# Minibinder design against an NYN domain-containing protein

Target, an NYN domain-containing protein from Limnoraphis robusta: MKTNRRVLILADSDNTFLSAQSFNRKVDWLQIRDYLADSNEGRELIEMVIYVGLPPARERFIEQRKTKEKFIYWAKSNGFLVVPKEGKAKGEDFETNIDIVMAMDAIELALEVRPDIVVLVTGDSDFAYLAEKLRRRGIRVECFG

Starting binder: EFLALAREVAERARASGMHQMIAKYSDGTPILLHARRLDTDPNTFRVLGISAREMRTVDVRLN

Co-folded model of the target and the binder:
Amino acid sequence: MKTNRRVLILADSDNTFLSAQSFNRKVDWLQIRDYLADSNEGRELIEMVIYVGLPPARERFIEQRKTKEKFIYWAKSNGFLVVPKEGKAKGEDFETNIDIVMAMDAIELALEVRPDIVVLVTGDSDFAYLAEKLRRRGIRVECFG
Amino acid sequence: EFLALAREVAERARASGMHQMIAKYSDGTPILLHARRLDTDPNTFRVLGISAREMRTVDVRLN
Repeated sequence: MKTNRRVLILADSDNTFLSAQSFNRKVDWLQIRDYLADSNEGRELIEMVIYVGLPPARERFIEQRKTKEKFIYWAKSNGFLVVPKEGKAKGEDFETNIDIVMAMDAIELALEVRPDIVVLVTGDSDFAYLAEKLRRRGIRVECFG
Repeated sequence: EFLALAREVAERARASGMHQMIAKYSDGTPILLHARRLDTDPNTFRVLGISAREMRTVDVRLN
């Protein structure tokens, strides 16, 4: 029985239970990584890619942007691959295309890397079609949200 | 209290091999529970719990 599974993890850091709760000082992305890709279970982590929406460099977003930049620095320092996407101002808020970028990356990486398992870390249920496309390529898809 | 919730989410994960739910501790603290069947043991589910109090993993064996 094959016990070694190659795992690729794609995480939308802005659209998870963790971000929605705003209380996650005790949440450790390292523990999430270990939970999803435990080497003692025979899971070999290829990469964990964290997608981060970065507010535009404008005065009204300066504190939120600083918080995101601190997170990006921390994640890079701890072995995560980080994909920051600069948002566009939209009224009092900003807007990013993280879901589109993550979906495109998932397909592209499936072709290049040939993982056994793709884990989608997101609170958004709209990734069902992406999961279907990956499964048609023989890839097992797991969700964490 | 955590172990009881972990068994509950593992039971709900029995059919598909995976389940996620939000529950509350007795003091009202919300906790996210995620369970997945282990690749190497189909009767064991690994459960991750995340709350403001703690982030904790346990393995639950179901019959």

Structures and outcomes here are computed, not measured: every effect on binding reflects a structure prediction model's rating of the interface.

## Round 1: Ser51Gln

Binder Ser51, in strand 3, only grazes target Phe23 and is replaced by glutamine. The variant is predicted to bind worse, so the starting design remains the parent, the best design so far. Gln51 makes no more of Phe23 than serine does, and the contacts do not explain the loss.

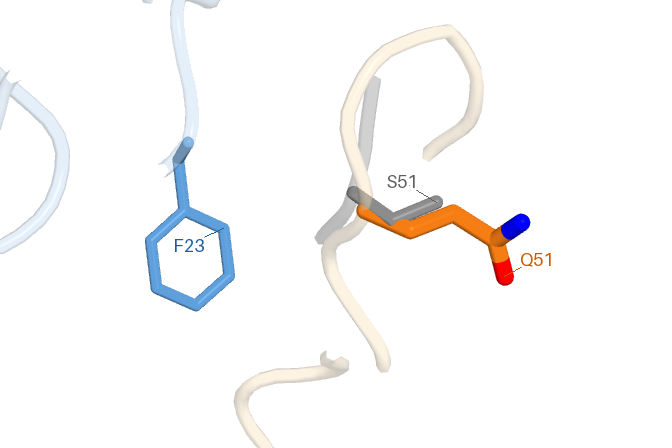
Ser51Gln beside target Phe23, with the old side chain gray, the new one orange and the target blue. In every panel, a dashed line is a polar contact in that particular model; the text counts only contacts that most of the models share.

## Round 2: Pro30Asp

Pro30, in binder strand 2, has no consistent contact with the target. With aspartate there, the design is superior by the score and becomes the parent. Asp30 rests against target Phe23. This contact may help, though aspartate is no obvious partner for an aromatic ring, and freeing the strand from proline's backbone constraints could matter more.

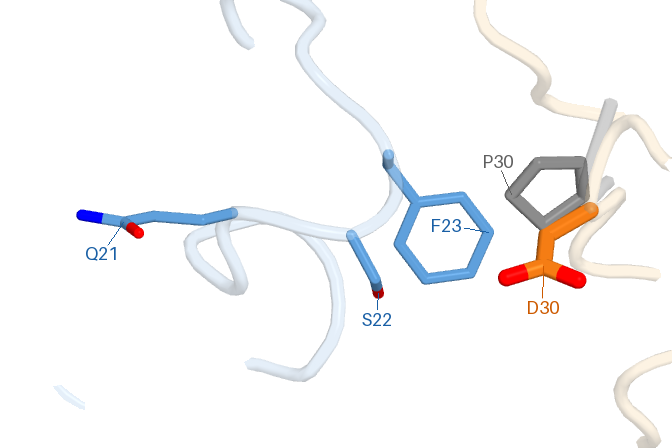
Pro30Asp with target Gln21, Ser22 and Phe23.

## Round 3: Ile22Arg

Arginine replaces binder Ile22, a strand 1 residue lying against target Phe23. Predicted binding is worse, and the parent stays. Arg22 meets target Phe17 instead, and binder Asp30 also loses touch with Phe23. A charged, flexible side chain probably suits this aromatic patch less well than a hydrophobic one.

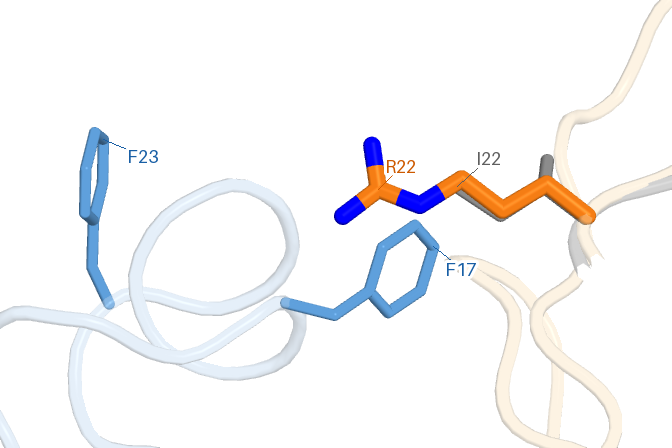
Ile22Arg with target Phe17 and Phe23.

## Round 4: Met55Gln

Binder Met55, in strand 4, lies against target Asp28 and Gln31 and is changed to glutamine. The score is about level, and the replacement is not kept. Gln55 retains both contacts and adds hydrogen bonds to Gln31 and the Asp28 backbone, while binder Asp30 leaves target Phe23. The new bonds may do little more than replace bonds to water.

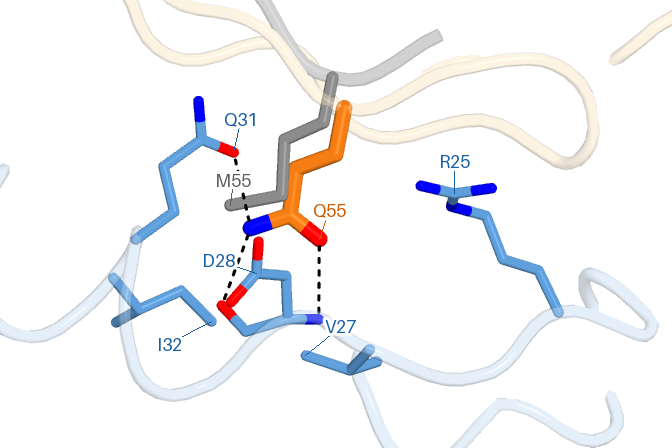
Met55Gln among target Arg25, Val27, Asp28, Gln31 and Ile32.

## Round 5: Ala35Pro, Arg37Ala and Arg53Gln

All three binder positions make only marginal contact: Ala35 and Arg37, in strand 2, with target Tyr35 and Glu41 respectively, and loop residue Arg53 with target Arg25. The variant is far inferior by the score and is dropped. The model cannot place it on the target with confidence. Proline is a plausible culprit, since it lacks the backbone NH used in strand pairing, but its effect is not isolated.

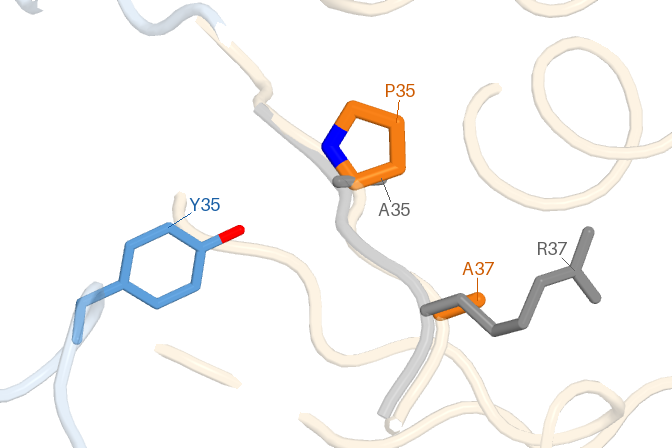
Arg37Ala and Ala35Pro with target Tyr35.

## Round 6: Arg53Met

Here binder Arg53, which just brushes target Arg25 from its loop, is replaced on its own. The variant is predicted to bind about as well as the parent, which is retained. Met53 has equally little contact with Arg25, suggesting that any repulsion between the two arginines is too weak to matter.

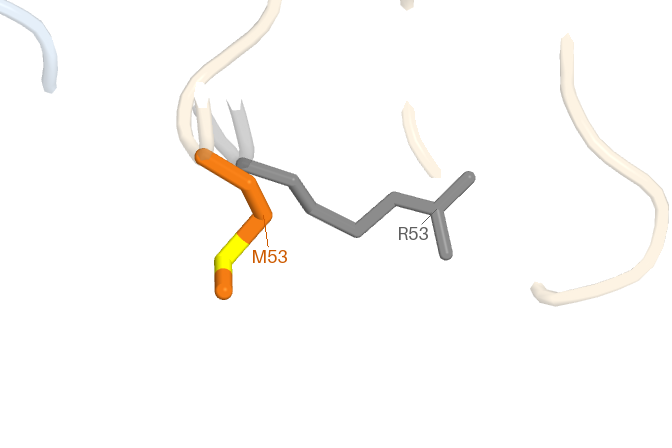
Arg53Met, with no target residue near enough to draw.

## Round 7: Asp39Asn, Thr40Ser and Met55Gln

Binder loop residue Asp39 touches target Arg5 and Glu41, makes a backbone hydrogen bond with Glu41 and forms salt bridges with target Arg43 and Arg140. It also sits near the negative charges of target Glu41 and Glu142. Binder Thr40 leans on Glu41, and binder Met55 on target Asp28 and Gln31. The combination is predicted to bind far better, and all three replacements enter the parent.

Asn39 gives up the salt bridges but escapes the like charges and adds a hydrogen bond to the Glu41 backbone. Ser40 bonds to Glu41 through both backbone and side chain, and Gln55 repeats its bonds from round 4. Elsewhere, binder Asp30 moves from target Phe23 to Phe17, binder Leu32 gains target Phe144 and Gly145, and strand 1 loses some packing. Relief of charge repulsion is a likely contributor, given that Met55Gln alone changes little, but Asp39Asn is not tested separately.

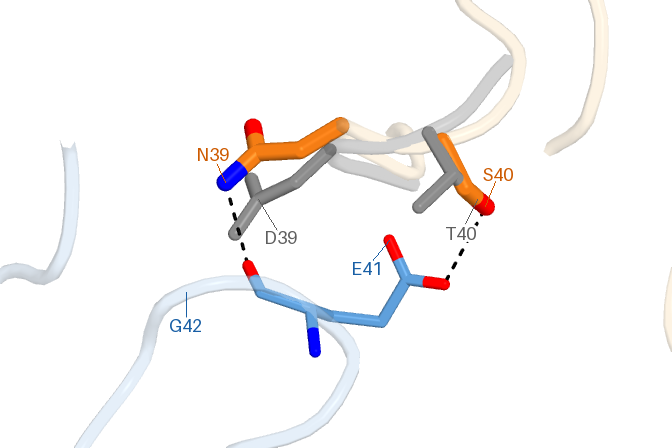
Asp39Asn and Thr40Ser with target Glu41 and Gly42, the old binder superposed on the new pose.

## Round 8: Met18Glu, Leu32Ala and Glu54Thr

Binder Met18 (strand 1) touches target Glu142, binder Leu32 (strand 2) covers target Phe17, Phe144 and Gly145, and binder Glu54 (strand 4) makes a backbone hydrogen bond with target Arg25. By the score the variant is inferior, and it is set aside. Glu18 puts a like charge beside Glu142, Ala32 reaches only Phe17, and Thr54 loses the bond. Binder Asp30, His34 and Leu48 shed contacts too. Repulsion and thinner packing could both contribute.

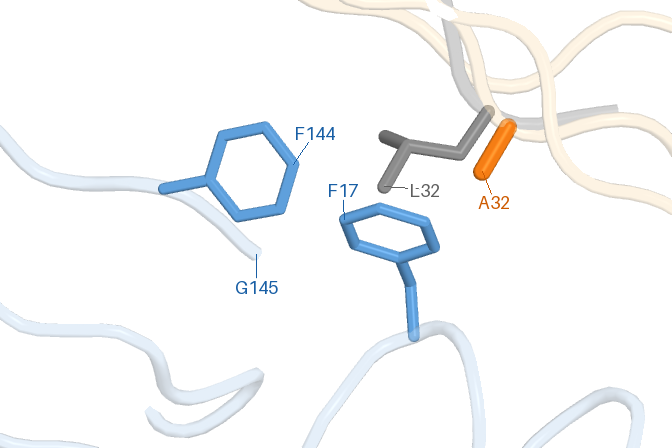
Leu32Ala with target Phe17, Phe144 and Gly145.

## Round 9: Arg53Asp

This replacement reverses the charge of binder Arg53, at the fringe of target Arg25. Predicted binding is essentially unchanged, and the parent stands. Asp53 hydrogen-bonds to target Asn24, and binder Gln55 gains a bond to Arg25. No salt bridge forms, and polar bonds at this edge seem to be worth little.

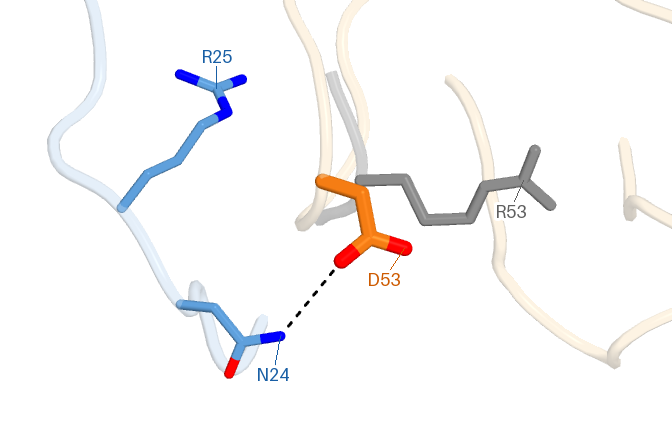
Arg53Asp with target Asn24 and Arg25.

## Round 10: Leu38Arg, Val47Ser and Thr57Tyr

In the binder, loop residue Leu38 rests on target Glu41, Val47 in strand 3 skims target Tyr35, and Thr57 in strand 4 contacts target Gln31. The variant is predicted to bind far worse and is discarded. No reliable complex emerges, so there are no contacts to interpret. Arg38 might be repelled by target arginines, or Ser47 might weaken the binder's sheet, but no single replacement can be blamed.

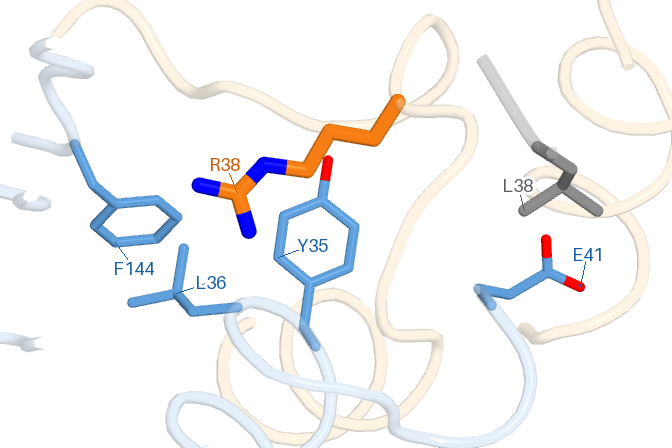
Leu38Arg with target Tyr35, Leu36, Glu41 and Phe144, the variant superposed on the parent's pose.

## Round 11: Arg36Met

Binder Arg36, in strand 2, packs against and hydrogen-bonds with target Tyr35, close to the positive charge of target Arg43. Methionine here is superior by the score and is carried forward. Met36 loses arginine's side-chain bond but keeps the backbone one, and it nestles against target Tyr35, Leu36 and Arg43. The gain probably comes from exchanging repulsion for broader nonpolar packing.

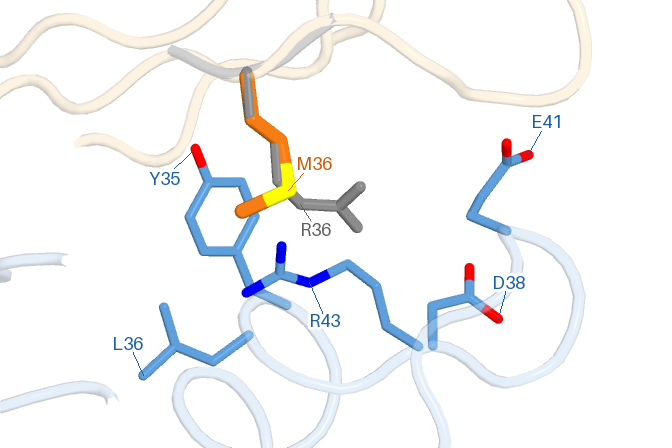
Arg36Met among target Tyr35, Leu36, Asp38, Glu41 and Arg43.

## Round 12: Ile22Tyr

Binder Ile22, which in this parent contacts target Phe17, becomes tyrosine. The two designs score about alike, so isoleucine stays. Tyr22 holds on to Phe17 and adds a hydrogen bond to the backbone of target Gly145. Together with round 3, this suggests that either aliphatic or aromatic bulk serves here, whereas a positive charge does less well.

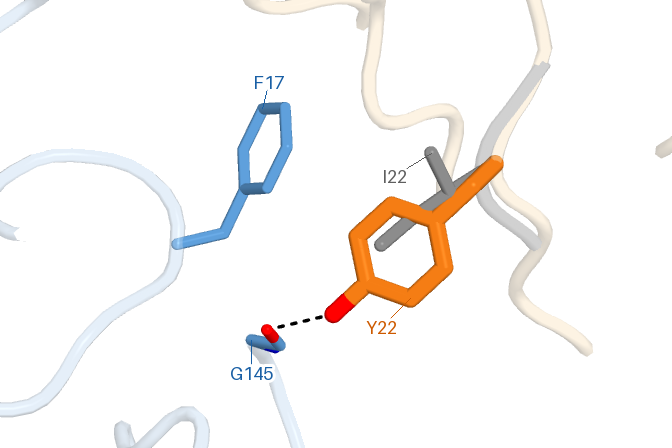
Ile22Tyr with target Phe17 and Gly145.

## Round 13: Ile31Pro, Val47Ile and Thr57Glu

Binder Ile31, in strand 2, scarcely reaches target Phe17, and binder Val47 is similarly peripheral to target Tyr35, while binder Thr57 sits against target Gln31. Predicted binding is far worse, leaving the parent in place. The variant has no dependable docked position. As in round 5, a proline in strand 2 may distort the binding strand, although the other replacements could share responsibility.

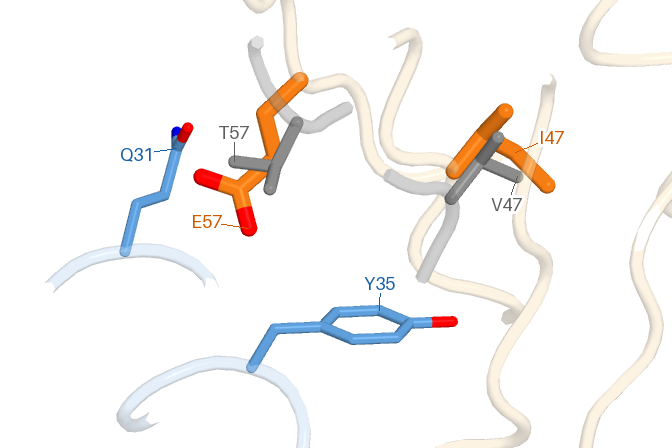
Thr57Glu and Val47Ile with target Gln31 and Tyr35, the variant overlaid on the parent's pose.

## Round 14: Ser40Pro

Binder Ser40 hydrogen-bonds to target Glu41 through its backbone and its hydroxyl. With proline in this loop position, the design is far inferior by the score and is not kept. Pro40 has no lasting target contact, binder Asn39 stops packing against Glu41, and binder Ala35 and Glu54 lose backbone bonds to target Tyr35 and Arg25. Proline has neither an NH nor a hydroxyl to donate, so it probably releases an anchor that steadies the wider interface.

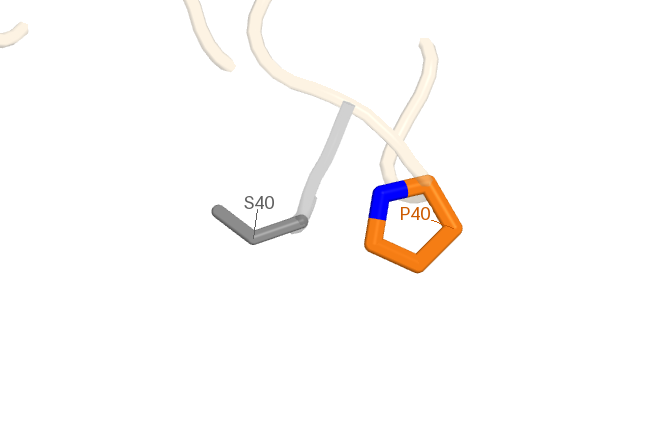
Ser40Pro, the old binder superposed on the new pose, with no target residue near enough to draw.

## Round 15: Ser40Thr

Binder Ser40, the hydrogen-bonding partner of target Glu41, reverts to the original threonine. The score hardly moves, and serine is retained. Thr40 makes both bonds and also packs against Glu41. Either hydroxyl residue appears to serve, which points toward Asp39Asn, alone or in combination, as the more important loop replacement in round 7.

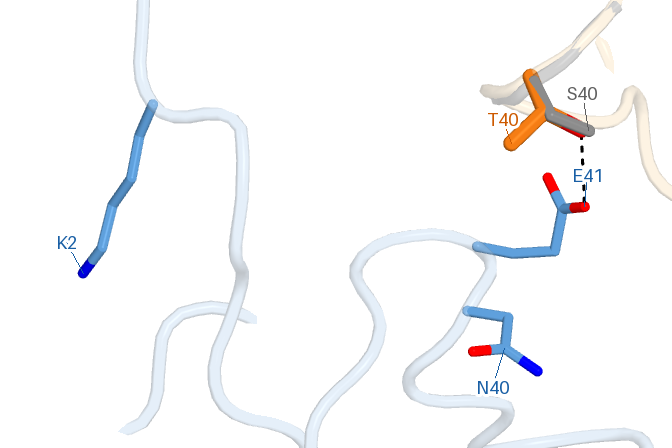
Ser40Thr with target Lys2, Asn40 and Glu41.

## Round 16: Arg53Glu

Glutamate takes the place of binder Arg53, still in only glancing contact with target Arg25. The variant is predicted to bind much like the parent and is not adopted. Glu53 stays at the margin despite its complementary charge. Positive, neutral and negative residues all fare alike here, probably because the side chain lies mostly outside the interface.

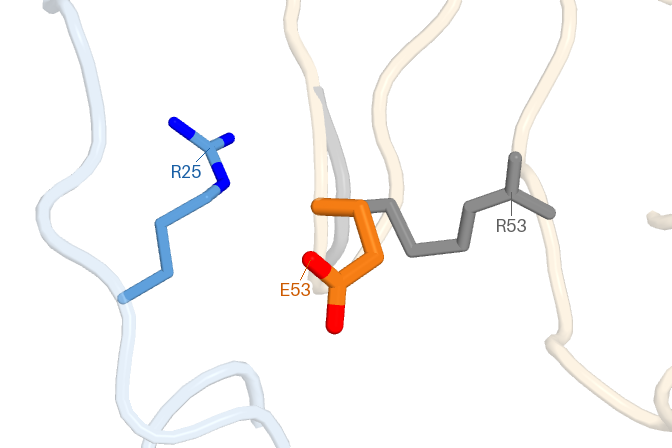
Arg53Glu with target Arg25.

## Round 17: Val47Ala

Binder Val47, which lightly touches target Tyr35 from strand 3, is trimmed to alanine. The result is comparable by the score, and the parent keeps valine. Ala47 still grazes Tyr35. Binder His34 loses its bond to the target Cys143 backbone, binder Met36 its backbone bond to Tyr35, and binder Leu48 its contact with target Ile32. These particular contacts therefore seem dispensable.

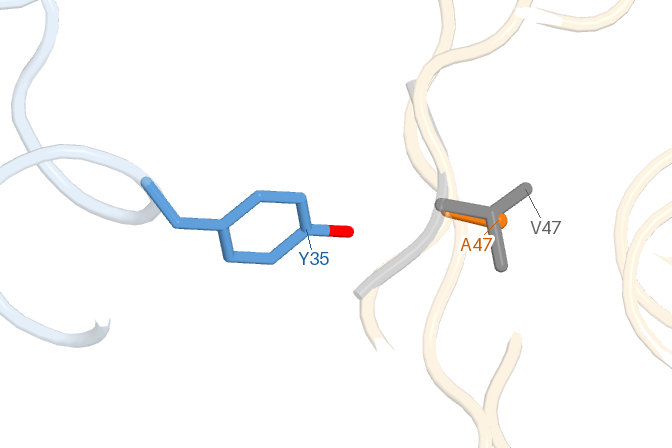
Val47Ala with target Tyr35.

## Round 18: Leu32Gln, Met36Asn and Arg46Phe

Binder Leu32 lies on target Phe17, Phe144 and Gly145, and binder Met36 on target Tyr35, Leu36 and Arg43. Binder Arg46, in strand 3, meets Tyr35 through packing and a backbone bond and forms a salt bridge with target Asp38. This variant is predicted to bind far worse and is dropped. Its placement is too uncertain to read contacts from. Making two hydrophobic residues polar while removing a salt-bridge partner is a plausible cause, though their shares are unknown.

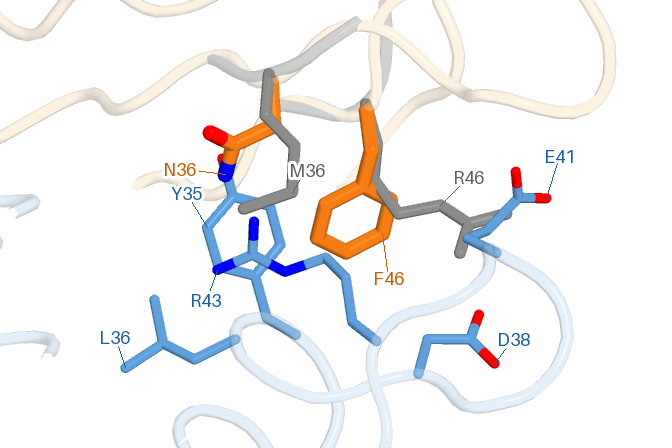
Met36Asn and Arg46Phe with target Tyr35, Leu36, Asp38, Glu41 and Arg43, the variant overlaid on the parent's pose.

## Round 19: His34Tyr, Ile50Val and Ala52Ser

Binder His34, in strand 2, packs against target Tyr35 and Phe144 and hydrogen-bonds to Tyr35 and the target Cys143 backbone. Binder Ile50, in strand 3, contacts target Leu18, Phe23, Ile32 and Phe144, and binder loop residue Ala52 touches Phe23. By the score the variant is far inferior, so the parent stands.

Tyr34 keeps the packing and the backbone bond to Tyr35 but loses histidine's side-chain bonds. Val50 only brushes Phe23, while Ser52 still rests on it. Binder Asp30, Leu32 and Ala35 also lose contacts. Withdrawal from the hydrophobic cluster around position 50 is a likely cause, but it cannot be separated from the other two replacements.

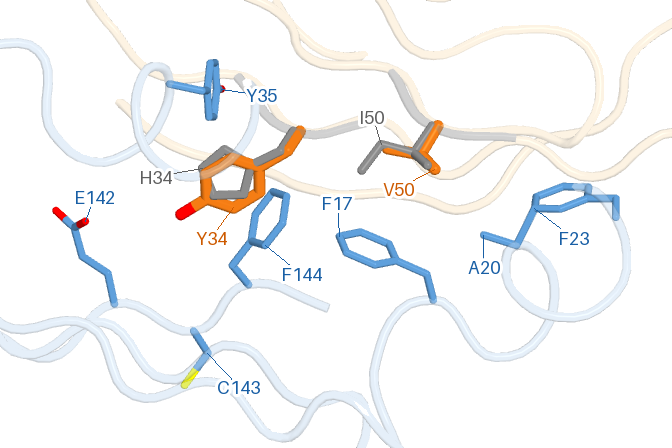
His34Tyr and Ile50Val with target Phe17, Ala20, Phe23, Tyr35, Glu142, Cys143 and Phe144.

## The final design

The best design is the parent from round 11, carrying Pro30Asp, Arg36Met, Asp39Asn, Thr40Ser and Met55Gln. It is predicted to bind far better than the starting binder, and its interface is modelled with confidence.

Final sequence: EFLALAREVAERARASGMHQMIAKYSDGTDILLHAMRLNSDPNTFRVLGISAREQRTVDVRLN

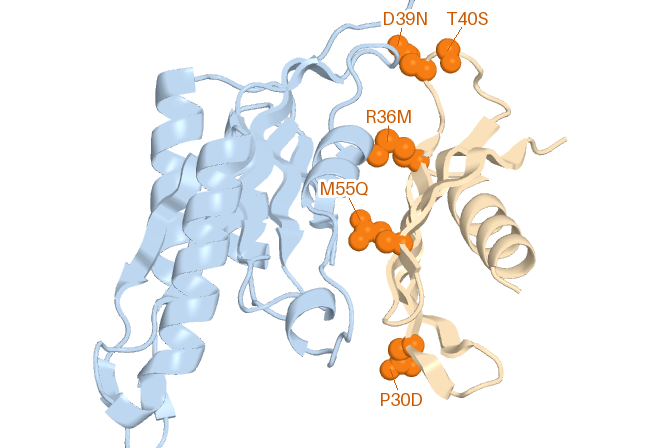
The final complex, with the target pale blue, the binder pale orange and side chains that differ from the start as orange spheres.

## What this target wants from a binder

The predictions favor a largely hydrophobic sheet face over target Phe17, Phe23, Ile32, Tyr35 and Phe144. Binder Leu32, His34, Met36, Leu48 and Ile50 supply it, with isoleucine or tyrosine at position 22. His34 adds hydrogen bonds, and binder Arg46 pairs with target Asp38. Of these positions, only 22 and 36 are tested singly, so the case for the others rests on contacts and combined replacements.

Near target Glu41, Arg43 and Glu142, where charges are mixed, the predictions favor neutral binder residues: methionine at 36, probably asparagine at 39, and serine or threonine at 40 to hydrogen-bond with Glu41. Aspartate is preferred to proline at binder position 30. Position 53 tolerates either charge or none, 47 accepts alanine, and methionine and glutamine score alike at 55.

The predictions argue against arginine at binder positions 22 and 36, glutamine at 51 and especially proline at 40. Less directly, they disfavor proline in strand 2 and smaller or polar replacements in the hydrophobic face. An extra hydrogen bond at the rim, on its own, does little for predicted binding.